# Side-chain swaps in a nanobody against an FAD-binding protein

The target is an FAD-binding protein from Bacteroidota: MMDYIVKISSAEWINHDVLKVTTNKPKGYTFIPGQATNLTINKPGLDKKSAPFTFTSTPDKPYLEFIIKIYADHNGFTNELQQVKPGDELKIGDP

The starting nanobody, numbered sequentially along its chain, is: QVQLQESGGGSVQAGGSLRLSCVASGSVFSIKKADWYRQAPGKQRELVAGIIDSGSTYYGDFVKGRFTISRDNAKNTVYLQMDSLKPEDTAVYYCAAIILTRSNYVNKYWGHGTQVTVSS

Backbone model:
């Protein structure tokens, strides 16, 4: 199992509980539409939780995109994801 | 360094109105998202309303058109206009916000709460 470090290029709210996150795509990283990967925030204090999310960009794009429902009333991964900004890092797994 | 402070709470008769304000102070660059929550004694805290930086809004089902969330970015202030208040709206109301600071980091902040009491 390989972990990749990606950099967030955007983190935008598209409605009250959905965050769109876009990152670079690692060299040689490929996937099939419908696949998901495990995400972890690569920052001290926020790196203890993870969860899987489906890629919402097409495989041919030079970036990765995730559209993520935020559960702000839970103490879980997506609640912490609200604290990310462009330039922050995620750790992602294989597809 | 960033703080949220609610104001505008108080006592009102059923059917009355109150306007809550939540002022973000300190090193605020922008408010990315703001929410109002409420909590009555012995009950779970519940989402009342939310607004994101695009202006899109959300309301809990119990609001039924009685409340309106809005913001004034120049004043770093979020408002909750509460009309047609009912005794069951009695609770402490909390402001929460996701804020980009002038130090270029993003955090979630909570206010201290303001009491709303609606008498029959």

Nothing here is measured in a laboratory: the structures are predicted, and each effect is judged by a computed score.

1. The first candidate makes the swaps D35T in CDR1 and N107D in CDR3. Binder Asp35 has no steady partner, and Asn107 only grazes target Gln83. The pair comes out ahead in the prediction and becomes the parent sequence. Thr35 likewise lacks a partner and Asp107 only grazes the same glutamine, so these contacts do not explain the gain.

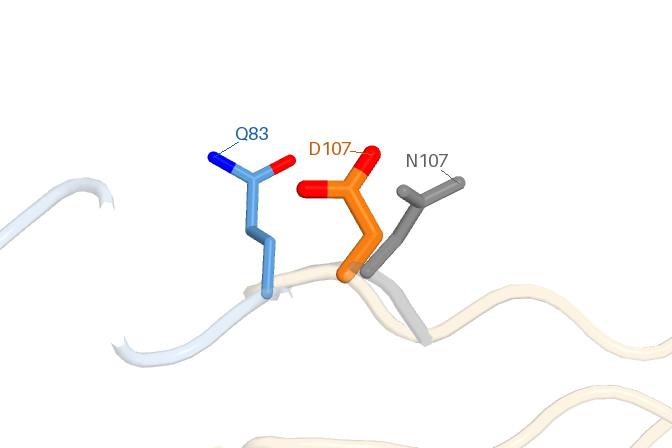
N107D beside target Gln83, with the old side chain gray, the new one orange and the target blue. Only one of the repeated predictions is pictured each time, with dashes for its possible hydrogen bonds; a bond that most other predictions lack is treated as absent in the text.

2. K33L and K108M replace two lysines. Binder Lys33 lies against target Trp13 and His16, and hydrogen-bonds to the His16 backbone and to Gln82; binder Lys108 bonds to the backbone of target Ala72. Predicted binding is far weaker, and the parent stays. No reliable binding mode emerges, probably because neither new side chain can donate a hydrogen bond, though either loss could be responsible.

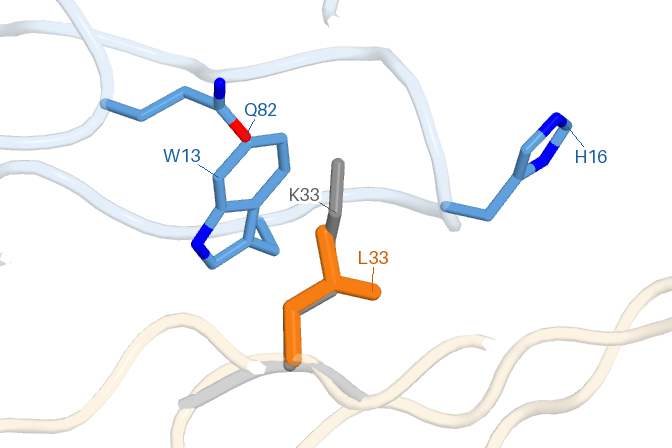
K33L overlaid on the parent's pose, with target Trp13, His16 and Gln82.

3. Next come I52L and D107F. Binder Ile52, in CDR2, rests on the target strand of Trp13, Ile14 and Asn15, while Asp107 brushes target Gln83. The candidate scores far below the parent sequence and is dropped. It cannot be placed with confidence. Altered branching against the strand may be at fault, as may an aromatic ring beside a polar glutamine.

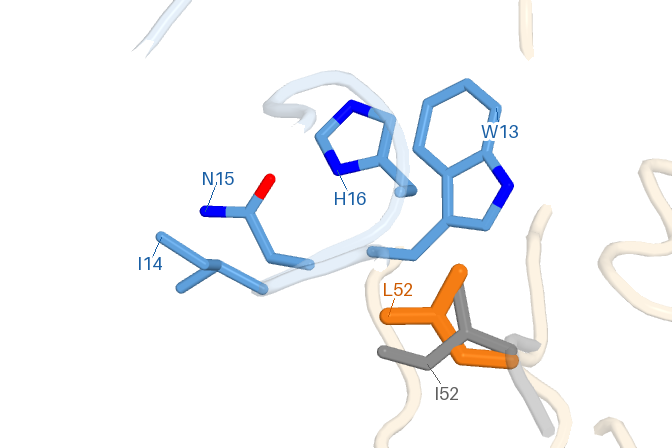
I52L overlaid on the parent's pose, with target Trp13 through His16.

4. Y58L and V106A alter binder Tyr58, which leans on target His16 from CDR2, and binder Val106, which meets target Gln83 and Lys85 from CDR3. The combination is predicted to be severely damaging and is not kept. The complex has no dependable arrangement. Both swaps shrink a contacting side chain, so lost packing is a plausible cause.

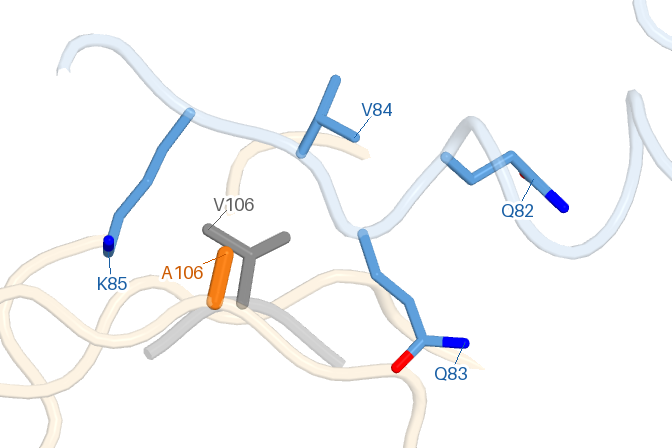
V106A with target Gln82 through Lys85.

5. This candidate carries I98F and K108R, both in CDR3. Binder Ile98 sits against Gln82 in the target's helix, and Lys108 bonds to the backbone of target Ala72. It is much inferior by the score, leaving the parent in place. Phe98 reaches target Gln82 and Gln83, but Arg108 only skims target Ala72, Asn79 and Gln82, and binder Ile52 loses target Ile14. The added bulk may shift the nanobody out of its fit.

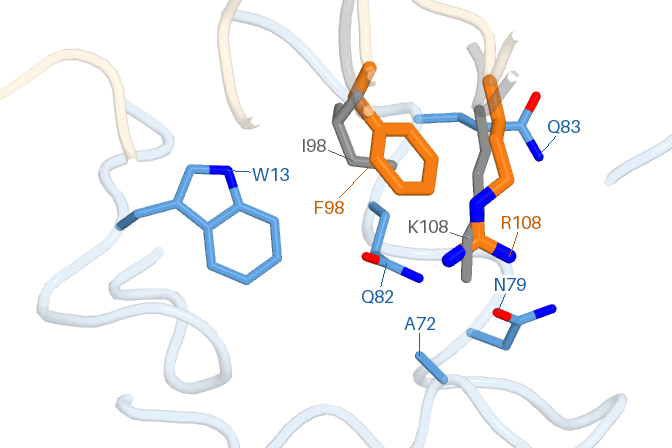
K108R and I98F with target Trp13, Ala72, Asn79, Gln82 and Gln83.

6. I52L now accompanies D107E. In the parent, Ile52 covers target Trp13 through Asn15, and Asp107 lightly meets target Gln83. The candidate comes out far behind in the prediction and is discarded. Leu52 keeps target Trp13 and Asn15 but misses Ile14, and Glu107 remains peripheral, although binder Lys108 gains a hydrogen bond to target Asn79. Isoleucine's beta branch may fit the strand better, but both leucine candidates also replace Asp107.

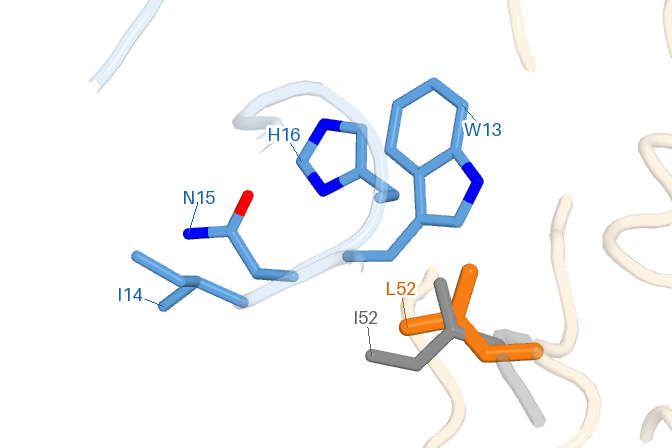
I52L with target Trp13 through His16.

7. I98L and D107N change the binder's Ile98, in contact with target Gln82, and its Asp107, just within reach of target Gln83. Predicted binding is weaker, so the parent sequence stands. Leu98 adds a contact with target Trp13, Asn107 stays marginal, and binder Ile52 again loses target Ile14. Leucine may crowd the strand, or the missing charge may matter.

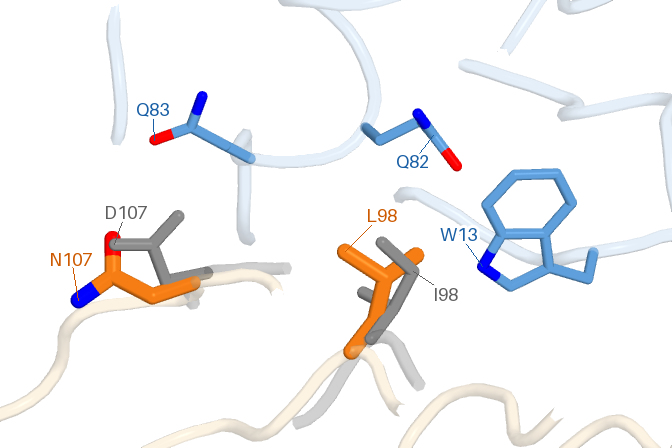
I98L and D107N with target Trp13, Gln82 and Gln83.

8. Y58N and I98V act on binder Tyr58 and Ile98, which touch target His16 and Gln82 respectively. The candidate scores above the parent sequence and replaces it. Val98 keeps its contact, while Asn58 only brushes target Asn15 and His16. Binder Leu47 now meets that histidine, and Asp107 hydrogen-bonds to target Gln83. Binder Lys108 trades its bond with target Ala72 for packing against Asn79, and binder Asn104 loosens from target Lys85. Smaller side chains may let the surfaces settle together differently, but neither swap can be credited alone.

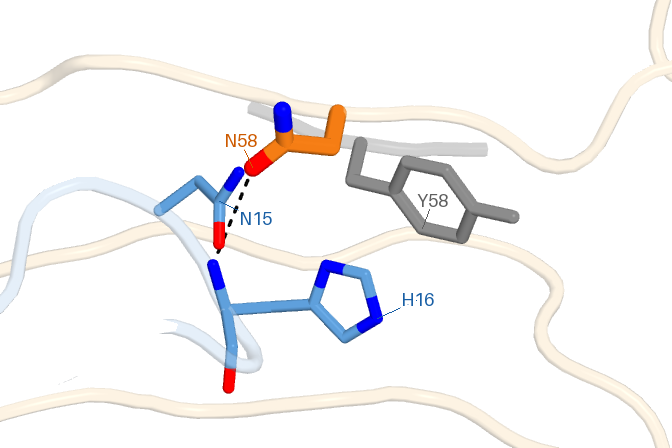
Y58N with target Asn15 and His16.

9. The swaps here are V98L and N104D. Binder Val98 rests on target Gln82, and Asn104, also in CDR3, grazes target Lys85. The pair is predicted to be highly damaging and is set aside. No trustworthy complex shows whether Asp104 pairs with that lysine. Every candidate with leucine or phenylalanine at binder position 98 has fallen behind, suggesting limited room, though each carries a second swap.

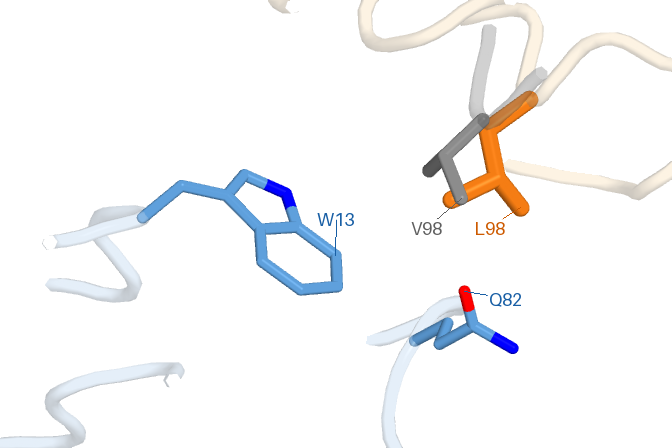
V98L with target Trp13 and Gln82.

10. G50D is paired with K108N. Binder Gly50, in CDR2, scarcely reaches target His16; binder Lys108 lies along target Asn79 and Gln83 and hydrogen-bonds to the latter. By the score this candidate is far inferior, and the parent remains. Its placement is uncertain. Asparagine may be too short to reach the helix, and aspartate may force a charge into a tight space.

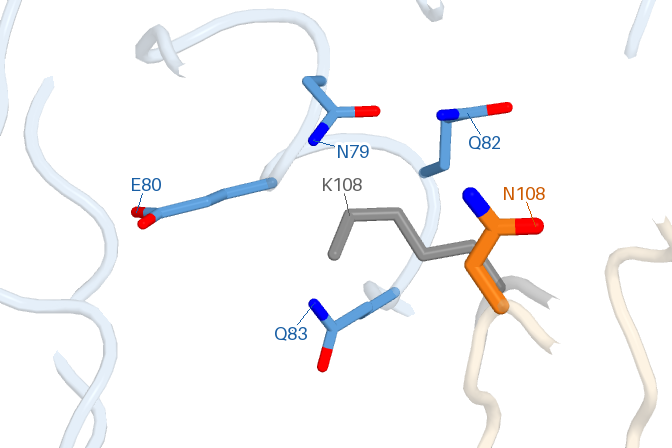
K108N with target Asn79, Glu80, Gln82 and Gln83.

11. N58Y and D107N restore two starting residues. Binder Asn58 skims target Asn15 and His16, and Asp107 bonds to target Gln83. The candidate falls behind in the prediction and is not carried forward. Tyr58 leans on target His16 again, but binder positions 107 and 108 both lose their bonds to target Gln83. Binder Ile52 and Trp110 also part from target Ile14 and Asp73. A carboxylate may hold the glutamine better than an amide does, although tyrosine's bulk could also contribute.

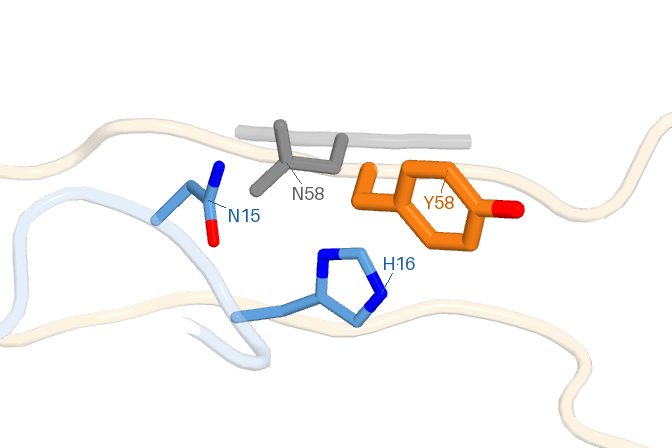
N58Y with target Asn15 and His16.

12. K33N and V106A replace binder Lys33, which spans target Trp13, His16 and Gln82, and binder Val106, which contacts target Gln83 and Lys85. Predicted binding is much weaker, and the parent sequence is retained. No convincing orientation appears. Asparagine probably cannot bridge the target's loop and helix as lysine does, and alanine offers little packing surface and no polar group.

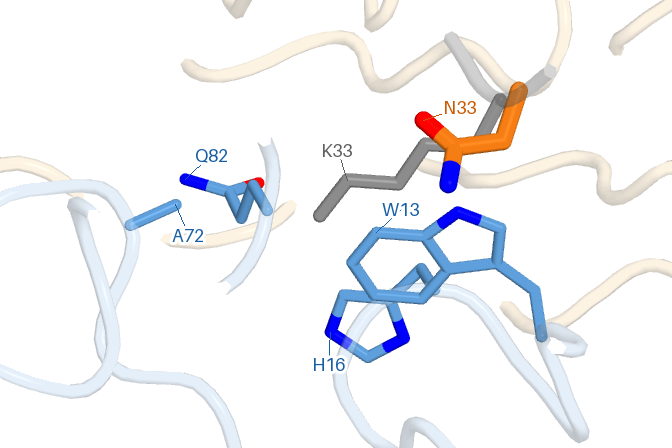
K33N overlaid on the parent's pose, with target Trp13, His16, Ala72 and Gln82.

13. I52H comes with N104Y. Binder Ile52 lies across target Trp13 through Asn15, while Asn104 makes faint contact with target Lys85. The candidate scores far below its parent and is dropped. Without a reliable structure the cause is unclear, but a flat, polar imidazole may substitute poorly for isoleucine against the strand.

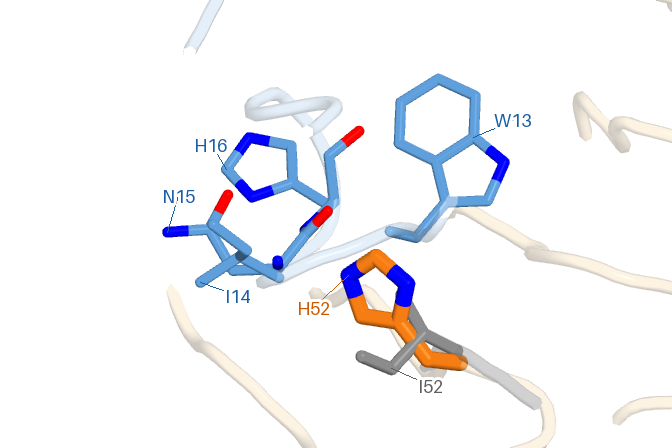
I52H overlaid on the parent's pose, with target Trp13 through His16.

14. T35D and N58Y change binder Thr35, which grazes target His16, and binder Asn58, which grazes target Asn15 and His16. The result is inferior by the score, so neither swap is kept. Asp35 finds no steady partner, Tyr58 rests on the histidine, and binder Lys108 picks up target Gln82. Binder Lys33 loses its packing with target His16 and its bond to Gln82. The nearby carboxylate might divert Lys33, though tyrosine is also common to this candidate and candidate 11.

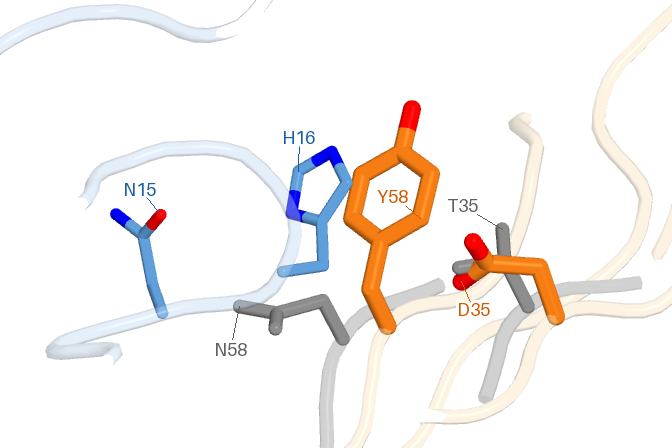
N58Y and T35D with target Asn15 and His16.

15. N58S and V106S put serines in place of binder Asn58, loosely beside target Asn15 and His16, and binder Val106, against target Gln83 and Lys85. The pair is predicted to be tolerated, scoring about level with the parent, which stays. Ser58 touches and hydrogen-bonds to target His16, and Ser106 touches target Gln83 and bonds to its backbone. Binder Asn104 closes on target Lys85, while binder Lys108 and Trp110 lose packing with target Gln83 and Asp73. New hydrogen bonds may offset lost packing, a compensation unavailable to alanine at position 106.

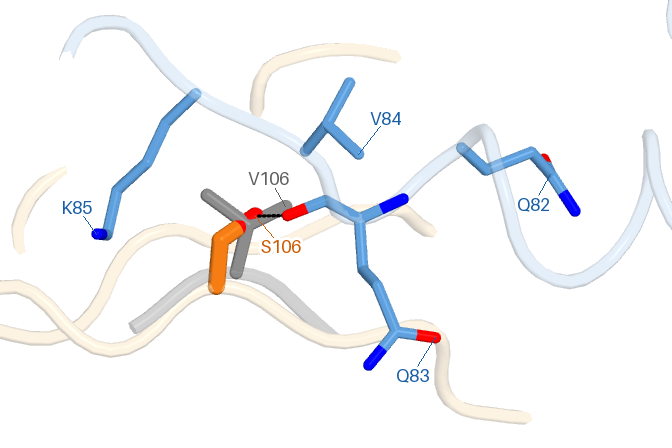
V106S with target Gln82 through Lys85.

16. N58D and V106M revisit binder Asn58, at the edge of target Asn15 and His16, and binder Val106, on target Gln83 and Lys85. Predicted binding is stronger, and both swaps are kept. Asp58 packs against and hydrogen-bonds to target His16, and Met106 preserves valine's contacts. Binder Thr35 also settles against the histidine, while Lys108 loses packing with target Gln83. A carboxylate is a good acceptor for an imidazole NH, and flexible methionine may follow the aliphatic stems of glutamine and lysine; either could explain the gain.

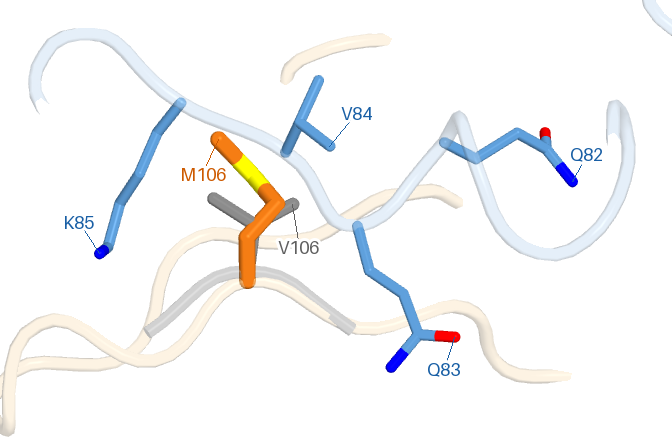
V106M with target Gln82 through Lys85.

The best design overall carries D35T, Y58D, I98V, V106M and N107D, and comes out far ahead of the start in the prediction: QVQLQESGGGSVQAGGSLRLSCVASGSVFSIKKATWYRQAPGKQRELVAGIIDSGSTDYGDFVKGRFTISRDNAKNTVYLQMDSLKPEDTAVYYCAAVILTRSNYMDKYWGHGTQVTVSS

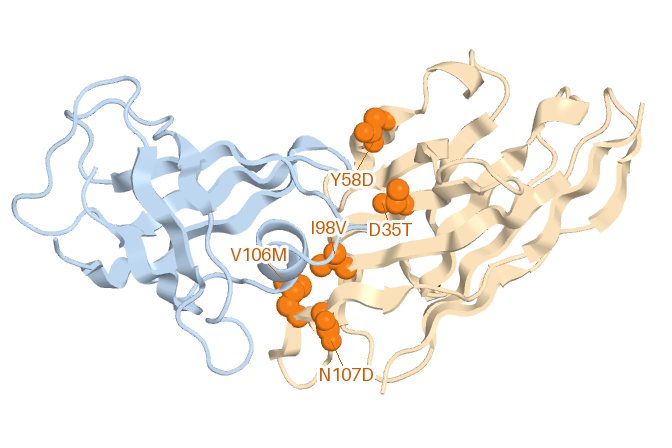
The whole final complex, with the target pale blue, the binder pale orange and side chains that differ from the start as orange spheres.

The predictions favor a binder that holds two target patches together: Trp13 through His16, and the stretch from Asn79 to Lys85. Binder position 33 links them with a long hydrogen-bond donor, lysine. On the first patch, the favored binder residues are beta-branched Ile52 against the strand, a short polar side chain such as Asp58 bonding to the histidine, and Thr35 and Leu47 packed around it. On the second, they are compact Val98, a position 106 that packs like methionine or bonds like serine, and Asp107 and Lys108, both bonding to target Gln83.

The predictions disfavor replacing binder Lys33, Ile52, Asp107 or Lys108, placing leucine or phenylalanine at 98, trimming 106 to alanine, or returning tyrosine to 58. Because every candidate carries two swaps, each of these preferences is an inference from paired changes.